User: How can a nanobody grip a mostly helical surface where greasy side chains lie among charged ones? It has to cover the former while leaving the latter with polar partners or water. The target is a Clostridium phospholipase C/D domain-containing protein.

Target sequence: MKLKTHLFIAKKIINNNKDNVLLKYYSPFFYLGTILPDLIASYKVHPHYFEESSEYVYSKIEKISNSGKLNIFNSIRAGIIVHYLCDFCCYAHIRGNFNSLRKHLKYENDLEKFILDEESSEVAIDNNINTENSNILYEPETLNSYIIEQIKLYRLGDPSYKWDYTNATDVCSTVFNSLFNLCTSYSIIYRKLAFTN

Starting nanobody: QVQLVESGGGLVQAGGSLRLSCAASGFTFSEASLHWYRQAPGKEREWVAAIASILGTTHYADSVKGRFTISRDNAKNTVYLQMNSLKPEDTAVYYCNVRRIFSIYDDEEYWGQGTQVTVSA

In silico complex, binder last:
């Protein structure tokens, strides 16, 4: 997906959590992480394809999970994770779907136009519902299995800009909300342990 | 041995409803993603609906969205497809499909024998 598309989805995720003051403070670092892979040409080391870079995403999830801290570095890591998940839910980022860079970039331009020209945010409402109804995955390995399963389900459906956008927002929101919950729950537990020791 | 047995197919008039069932055995049902596929005469098998193992999210092909509902009952090891507002183009053999997913390239996949659904004009 293009840079503005990544930022739009990232802003949607933050707006679904607008009542959280700590998240507002860290959101600039999250936004930085969502664009950073395109700015540093990370595609040379970690290509933006599920087959090549799924393990890179899992390693970032593991680092956040082991730390359990809401901080600048984990906010950037969460942004990087969301960036790759957006690309995994993009038809142009499925190996073998386009045979030219021109067709790949054209698809991404048209996808961006679709997402930015959307008059209603019905998908954003669905993401809020998912956050309220046990869309929290507490184990890093369950997050990894969730990502694999959802990418396979995404690849079964008929390709469209709406299908890309819906799957990207659903997967990114679920993973982000799960990682954020790990960081906030861990902080509460850590504070309790510090008082009892 | 994995076994999948579909039932609930039949003949129905356009606008009618059917409920398909798939009874499953021989694997950990709660860990599998559950799917319905269909194959019309002279056509390739097409995906219809899925219910994920993690979070139980439901997914539908555009042709059935809003008319069909997939559900699962882990206590009965059964997946359902509620088909409403049926159209003649829904006429097909419907297949239950079960997947345990290990990677994008690797999964365990099992198929039922199918149940015939016929929708008359």
């Amino acid at each position: 997906m293009k840079l503005k598309t990544h930022l739009f989805i990232a802003k949607k995720i933050i707006n679904n959590n607008k009542d959280n003051v700590l998240l507002k403070y860290y959101s600039p670092f999250f936004y930085l992480g969502t664009i950073l892979p395109d700015l540093i040409a990370s595609y040379k080391v970690h290509p933006h394809y599920f087959e090549e870079s799924s393990e890179y995403v899992y390693s970032k999830i593991e680092k956040i999970s082991n730390s359990g801290k809401l901080n600048i570095f984990n906010s950037i890591r969460a942004g990087i994770i969301v960036h790759y998940l957006c690309d995994f839910c993009c038809y142009a980022h499925i190996r073998g779907n386009f045979n030219s860079l021109r067709k790949h970039l054209k698809y991404e331009n048209d996808l961006e136009k679709f997402i930015l020209d959307e008059e209603s945010s019905e998908v954003a409402i669905d993401n809020n519902i998912n956050t309220e109804n046990s869309n929290i995955l507490y184990e890093p390995e369950t997050l990894n299995s969730y990502i694999i399963e959802q990418i396979k389900l995404y690849r079964l459906g008929d390709p469209s800009y709406k299908w890309d956008y819906t799957n990207a927002t659903d997967v990114c929101s679920t993973v982000f909300n799960s990682l954020f919950n790990l960081c906030t729950s861990y902080s509460i537990i850590y504070r309790k342990l510090a008082f009892t020791n | 041995q994995v076994q999948l047995v579909e039932s609930g197919g039949g003949l129905v008039q356009a606008g009618g409803s059917l409920r398909l069932s798939c009874a499953a055995s021989g694997f950990t049902f709660s860990e599998a993603s559950l799917h319905w596929y269909r194959q019309a005469p002279g056509k390739e098998r097409e995906w219809v609906a899925a219910i994920a193992s993690i979070l139980g999210t439901t997914h539908y092909a555009d042709s059935v969205k809003g008319r069909f509902t997939i559900s699962r009952d882990n206590a009965k090891n059964t997946v359902y497809l509620q088909m409403n507002s049926l159209k003649p183009e829904d006429t097909a053999v419907y297949y239950c499909n079960v997947r345990r997913i290990f990677s994008i390239y690797d999964d365990e996949e099992y198929w039922g024998q199918g149940t015939q659904v016929t929708v008359s004009a």

Advisor: Shape and polarity have to match together. Every effect described here rests on how a structure prediction model scores the interface, so structures and outcomes alike are computed, not measured. Numbering is sequential along each chain, with no antibody scheme.

User: What happens with Leu55 to Tyr plus His59 to Tyr in the binder's CDR2?

Advisor: Leu55 rests against target Asn135, Leu137 and Tyr146, and His59 against target Leu153. The pair is a large predicted loss. The model cannot place this design reliably; bulkier rings may crowd the site, but neither edit is isolated.

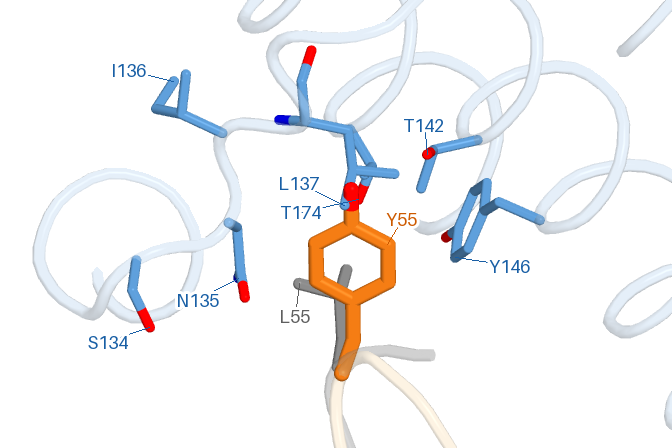
Leu55 to Tyr, overlaid on the earlier pose near target Leu137 and Tyr146, with the old side chain gray, the new orange and target residues blue. In every panel, a dashed line is a polar contact in that particular model; the text goes by what most predictions agree on, which may be fewer bonds.

User: And Ile104 to Val, in CDR3?

Advisor: Ile104 touches target Phe50 and Lys152, with a backbone hydrogen bond to the latter. The calculation favors Val, which enters the baseline. It keeps that bond and contacts target Phe50 and Glu51, while binder Tyr105 gains a hydrogen bond to Glu51's backbone. The shorter side chain may let the loop settle better.

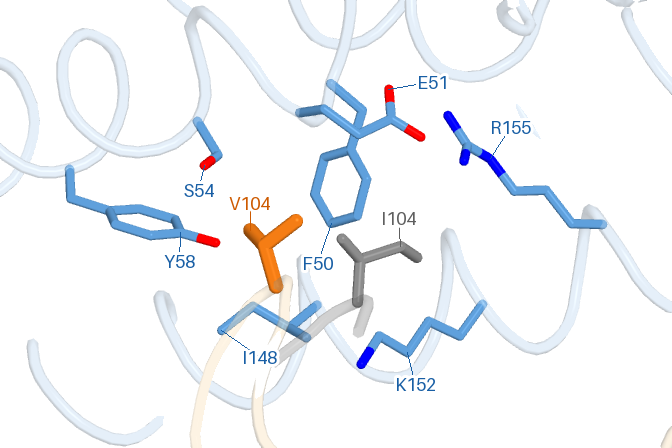
Ile104 to Val beside target Phe50, Glu51 and Lys152.

User: What about Ala52 to Met with Leu55 to Ala?

Advisor: Ala52, in CDR2, grazes target Glu149, Gln150 and Leu153, while Leu55 covers target Leu137 and Tyr146. This design is far less likely to bind, by the model, and its placement is uncertain. Crowding at 52 or lost packing at 55 could be responsible.

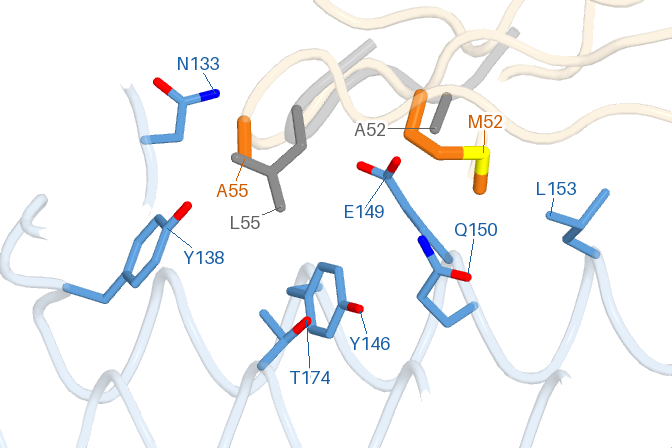
Leu55 to Ala and Ala52 to Met near target Tyr146, Glu149 and Leu153.

User: How does Tyr105 to Phe fare?

Advisor: This CDR3 tyrosine leans on target Glu51 and bonds to its backbone. The edit is strongly disfavored by the calculation, with no dependable pose. Losing the hydroxyl may matter in this particular baseline, though one bond hardly explains so large a drop.

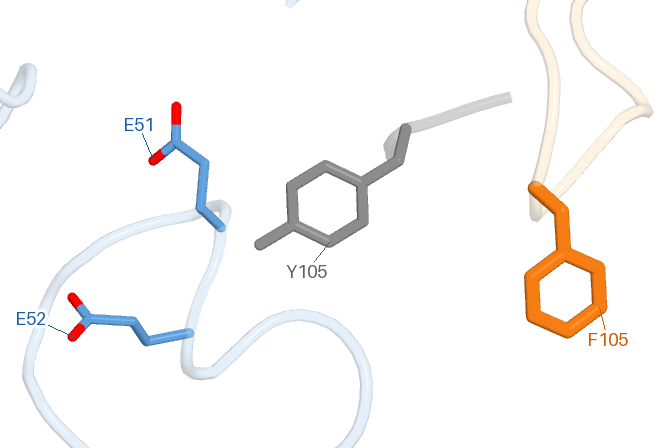
Tyr105 to Phe, overlaid on the earlier pose by target Glu51 and Glu52.

User: Suppose Ala52 to Met comes with Arg99 to Lys?

Advisor: Ala52 lies lightly against the helix bearing target Glu149, and Arg99 in CDR3 just brushes target Leu156. The design is far inferior by the score, and its contacts are unresolved. Both Met52 designs fare badly, suggesting limited room, but each carries another edit.

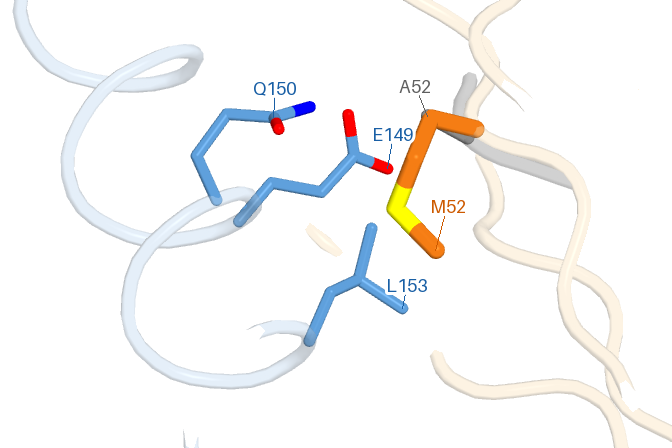
Ala52 to Met, overlaid on the earlier pose by target Glu149, Gln150 and Leu153.

User: What of Ile54 to Asn with Arg99 to Asp?

Advisor: Ile54 in CDR2 nestles among target Leu137, Thr142, Ser145 and Tyr146, with a backbone bond to Glu149; Arg99 skims target Leu156. The pair is predicted to be highly deleterious. No clear pose emerges. A polar amide may suit that patch poorly, or the charge reversal may disturb CDR3.

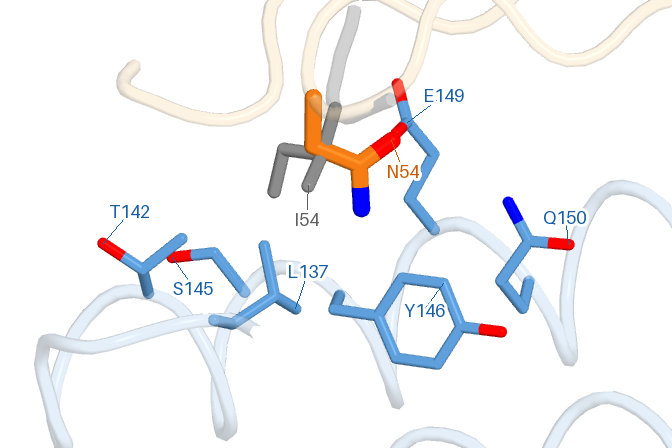
Ile54 to Asn, overlaid on the earlier pose among target Leu137, Ser145 and Tyr146.

User: And Ser53 to Asp with Ser103 to Arg?

Advisor: Ser53 in CDR2 makes side-chain and backbone hydrogen bonds to target Glu149, and Ser103 in CDR3 a backbone bond to target Lys152. The result is a large predicted loss, without a trustworthy pose. Each edit puts like charges together, so repulsion is plausible at either site.

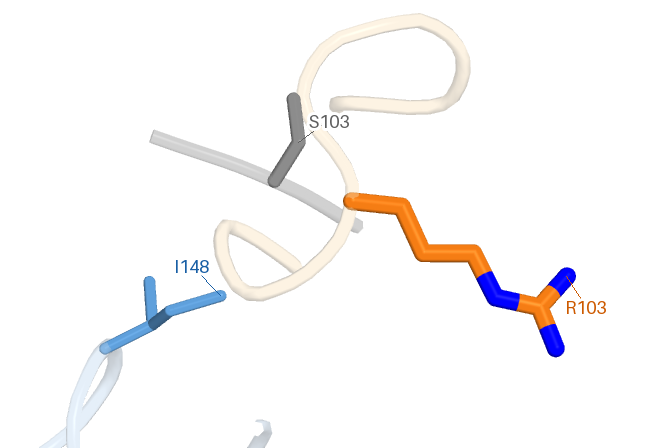
Ser103 to Arg, overlaid on the earlier pose near target Ile148.

User: What does Arg100 to Lys do?

Advisor: Arg100, in CDR3, has no persistent target contact. The design is more likely to bind, by the model, and becomes the baseline. Lys100 has no steady partner either. Binder Ile54 loses target Thr142, and binder Asp62 loses its packing and backbone bond with target Asp158. These contacts do not readily explain the gain.

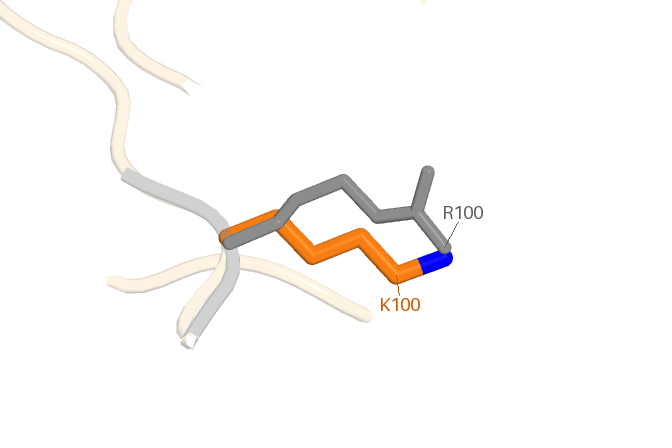
Arg100 to Lys, with no target residue near enough to draw.

User: How about Ser53 to Gly with Tyr105 to Ser?

Advisor: Ser53 bonds twice to target Glu149, and Tyr105 now simply rests on target Glu51. The calculation heavily disfavors the pair and leaves the pose uncertain. Glycine removes a hydroxyl and may loosen CDR2, though its share is not isolated.

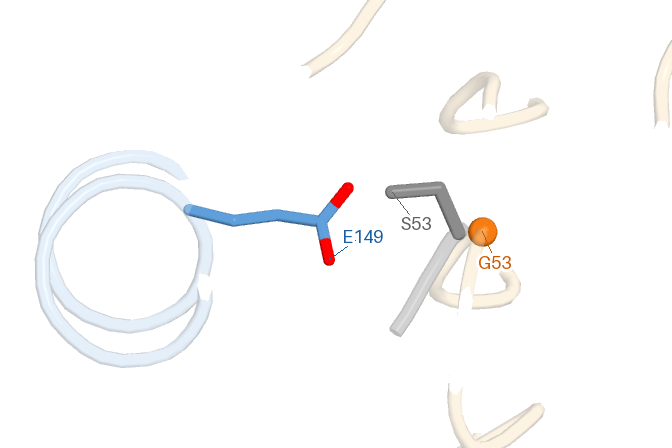
Ser53 to Gly, overlaid on the earlier pose beside target Glu149.

User: And Ser53 to Leu with Leu55 to Ile?

Advisor: Ser53 holds target Glu149, while Leu55 meets target Asn135, Leu137 and Tyr146. This design is much inferior by the score and cannot be placed with confidence. Leucine cannot replace serine's side-chain bond, and isoleucine's different branching may also fit poorly.

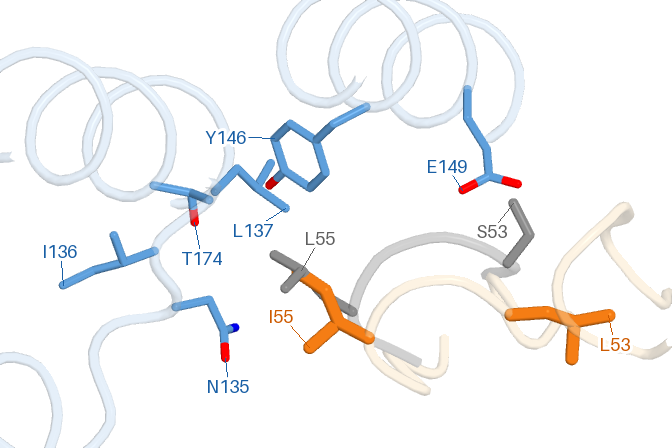
Leu55 to Ile and Ser53 to Leu, overlaid on the earlier pose near target Leu137, Tyr146 and Glu149.

User: What about Gly56 to Phe with Tyr105 to Phe?

Advisor: Gly56 in CDR2 has no lasting target contact, and Tyr105 lies on target Glu51. The pair is a predicted gain, and both edits join the baseline. Phe105 stays on Glu51, while Phe56 finds no steady partner. Binder Ala52 gains packing on target Glu149, binder Leu55 trades target Asn135 for Ile136, and binder Ile54 loses target Leu137. Phe56 may reshape CDR2, but Phe105 alone appears only on an older baseline, so credit remains uncertain.

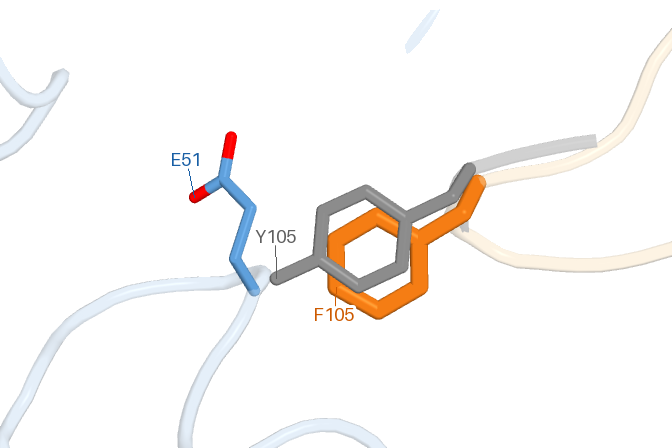
Tyr105 to Phe beside target Glu51.

User: What follows from Thr58 to Pro?

Advisor: Thr58 in CDR2 makes no consistent target contact. The edit is predicted to be deleterious. Proline adds no contact, and binder Ala52 loses its packing on target Glu149, perhaps because proline constrains the backbone.

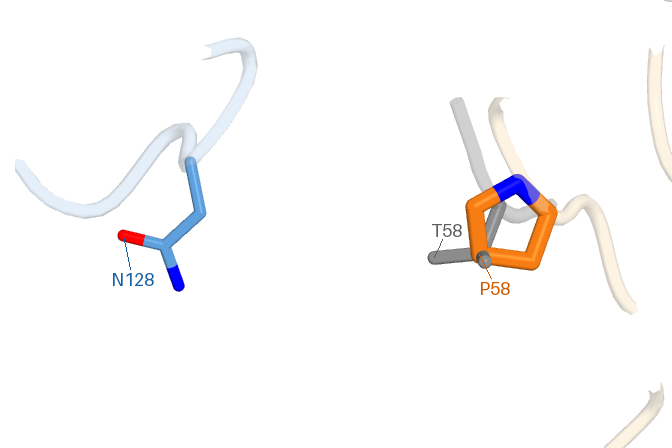
Thr58 to Pro with target Asn128.

User: And Phe105 to Ser?

Advisor: Phe105 sits against target Glu51. The edit is predicted to be neutral, and the baseline keeps Phe. Ser105 only grazes target Lys152, so the ring seems dispensable in this setting.

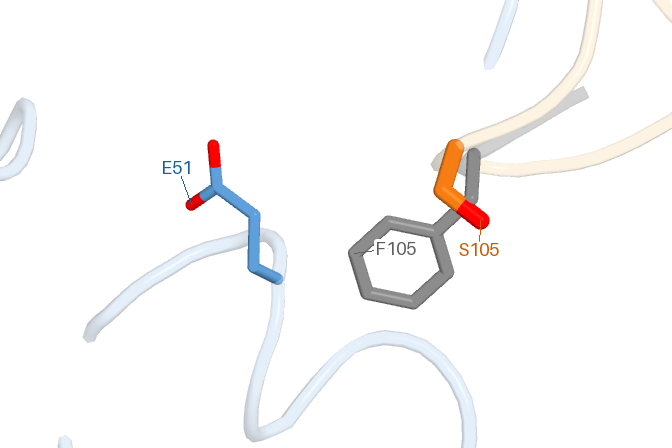
Phe105 to Ser near target Glu51.

User: How does His59 to Gly do?

Advisor: His59 presses on target Leu153. Removing its side chain brings a large predicted loss. Gly59 scarcely reaches Leu153, and binder framework Trp47 loses target Trp163. Binder Ser33, Ala50 and Thr57 gain packing on target Glu149, Leu153 and Gln150, respectively, which apparently cannot make up for the ring.

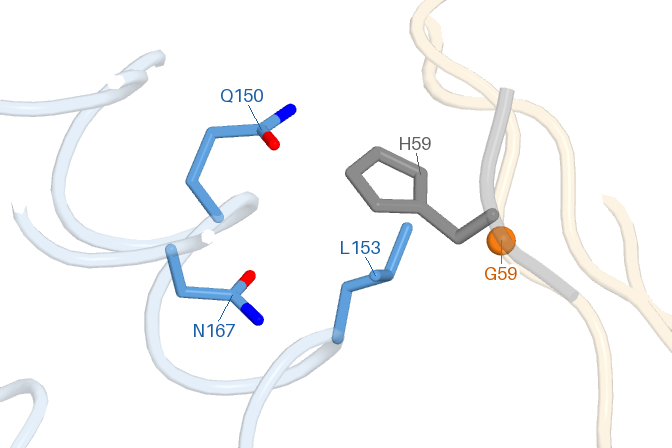
His59 to Gly near target Gln150, Leu153 and Asn167.

User: What about Ser53 to Pro with Leu55 to Ile?

Advisor: Ser53 still bonds to target Glu149, and Leu55 now touches target Ile129, Asn133, Ile136, Leu137 and Tyr146. By the model, this design is far less likely to bind, and no reliable pose results. Proline lacks both a hydroxyl and a backbone NH, which probably costs the Glu149 bonds, although Ile55 may contribute.

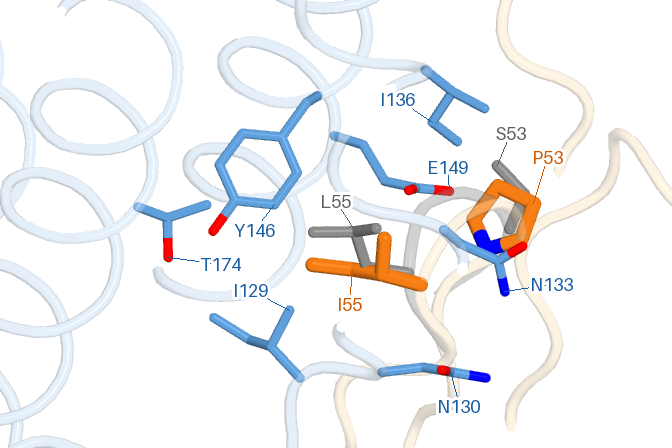
Leu55 to Ile and Ser53 to Pro, overlaid on the earlier pose near target Ile136, Tyr146 and Glu149.

User: Which design is best overall?

Advisor: The one carrying Ile104 to Val, Arg100 to Lys, Gly56 to Phe and Tyr105 to Phe. It is far superior to the start by the score, with a confidently predicted interface.

Final nanobody: QVQLVESGGGLVQAGGSLRLSCAASGFTFSEASLHWYRQAPGKEREWVAAIASILFTTHYADSVKGRFTISRDNAKNTVYLQMNSLKPEDTAVYYCNVRKIFSVFDDEEYWGQGTQVTVSA

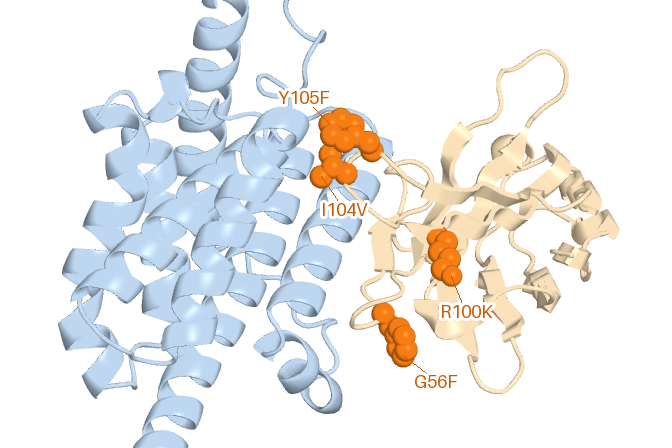
The final complex, with the target pale blue, the binder pale orange and side chains that differ from the start as orange spheres.

User: So what does this target want from a binder?

Advisor: The predictions favor polar partners for its charges, surrounded by close packing. Target Glu149 takes hydrogen bonds from the binder's small Ser53 and the Ile54 backbone, and target Gln150 one from binder Thr57. Target Lys152 takes backbone bonds from binder Ser103 and Val104, plus a salt bridge from binder Asp107.

For packing, they favor the binder's aliphatic Ile54 and Leu55 around target Tyr146, its His59 ring on target Leu153, and its compact Val104 on target Phe50. Binder Trp47, never edited, covers target Leu156 and Trp163. Binder Lys100 and Phe56 accompany gains without steady contacts, and the preference at 105 seems to depend on context.

The predictions argue against glycine at binder position 59 and proline at 58. More tentatively, since the evidence comes from paired edits, they argue against replacing Ser53 or Leu55, adding bulk at 52, making 54 polar, or placing like charges beside target Glu149 and Lys152.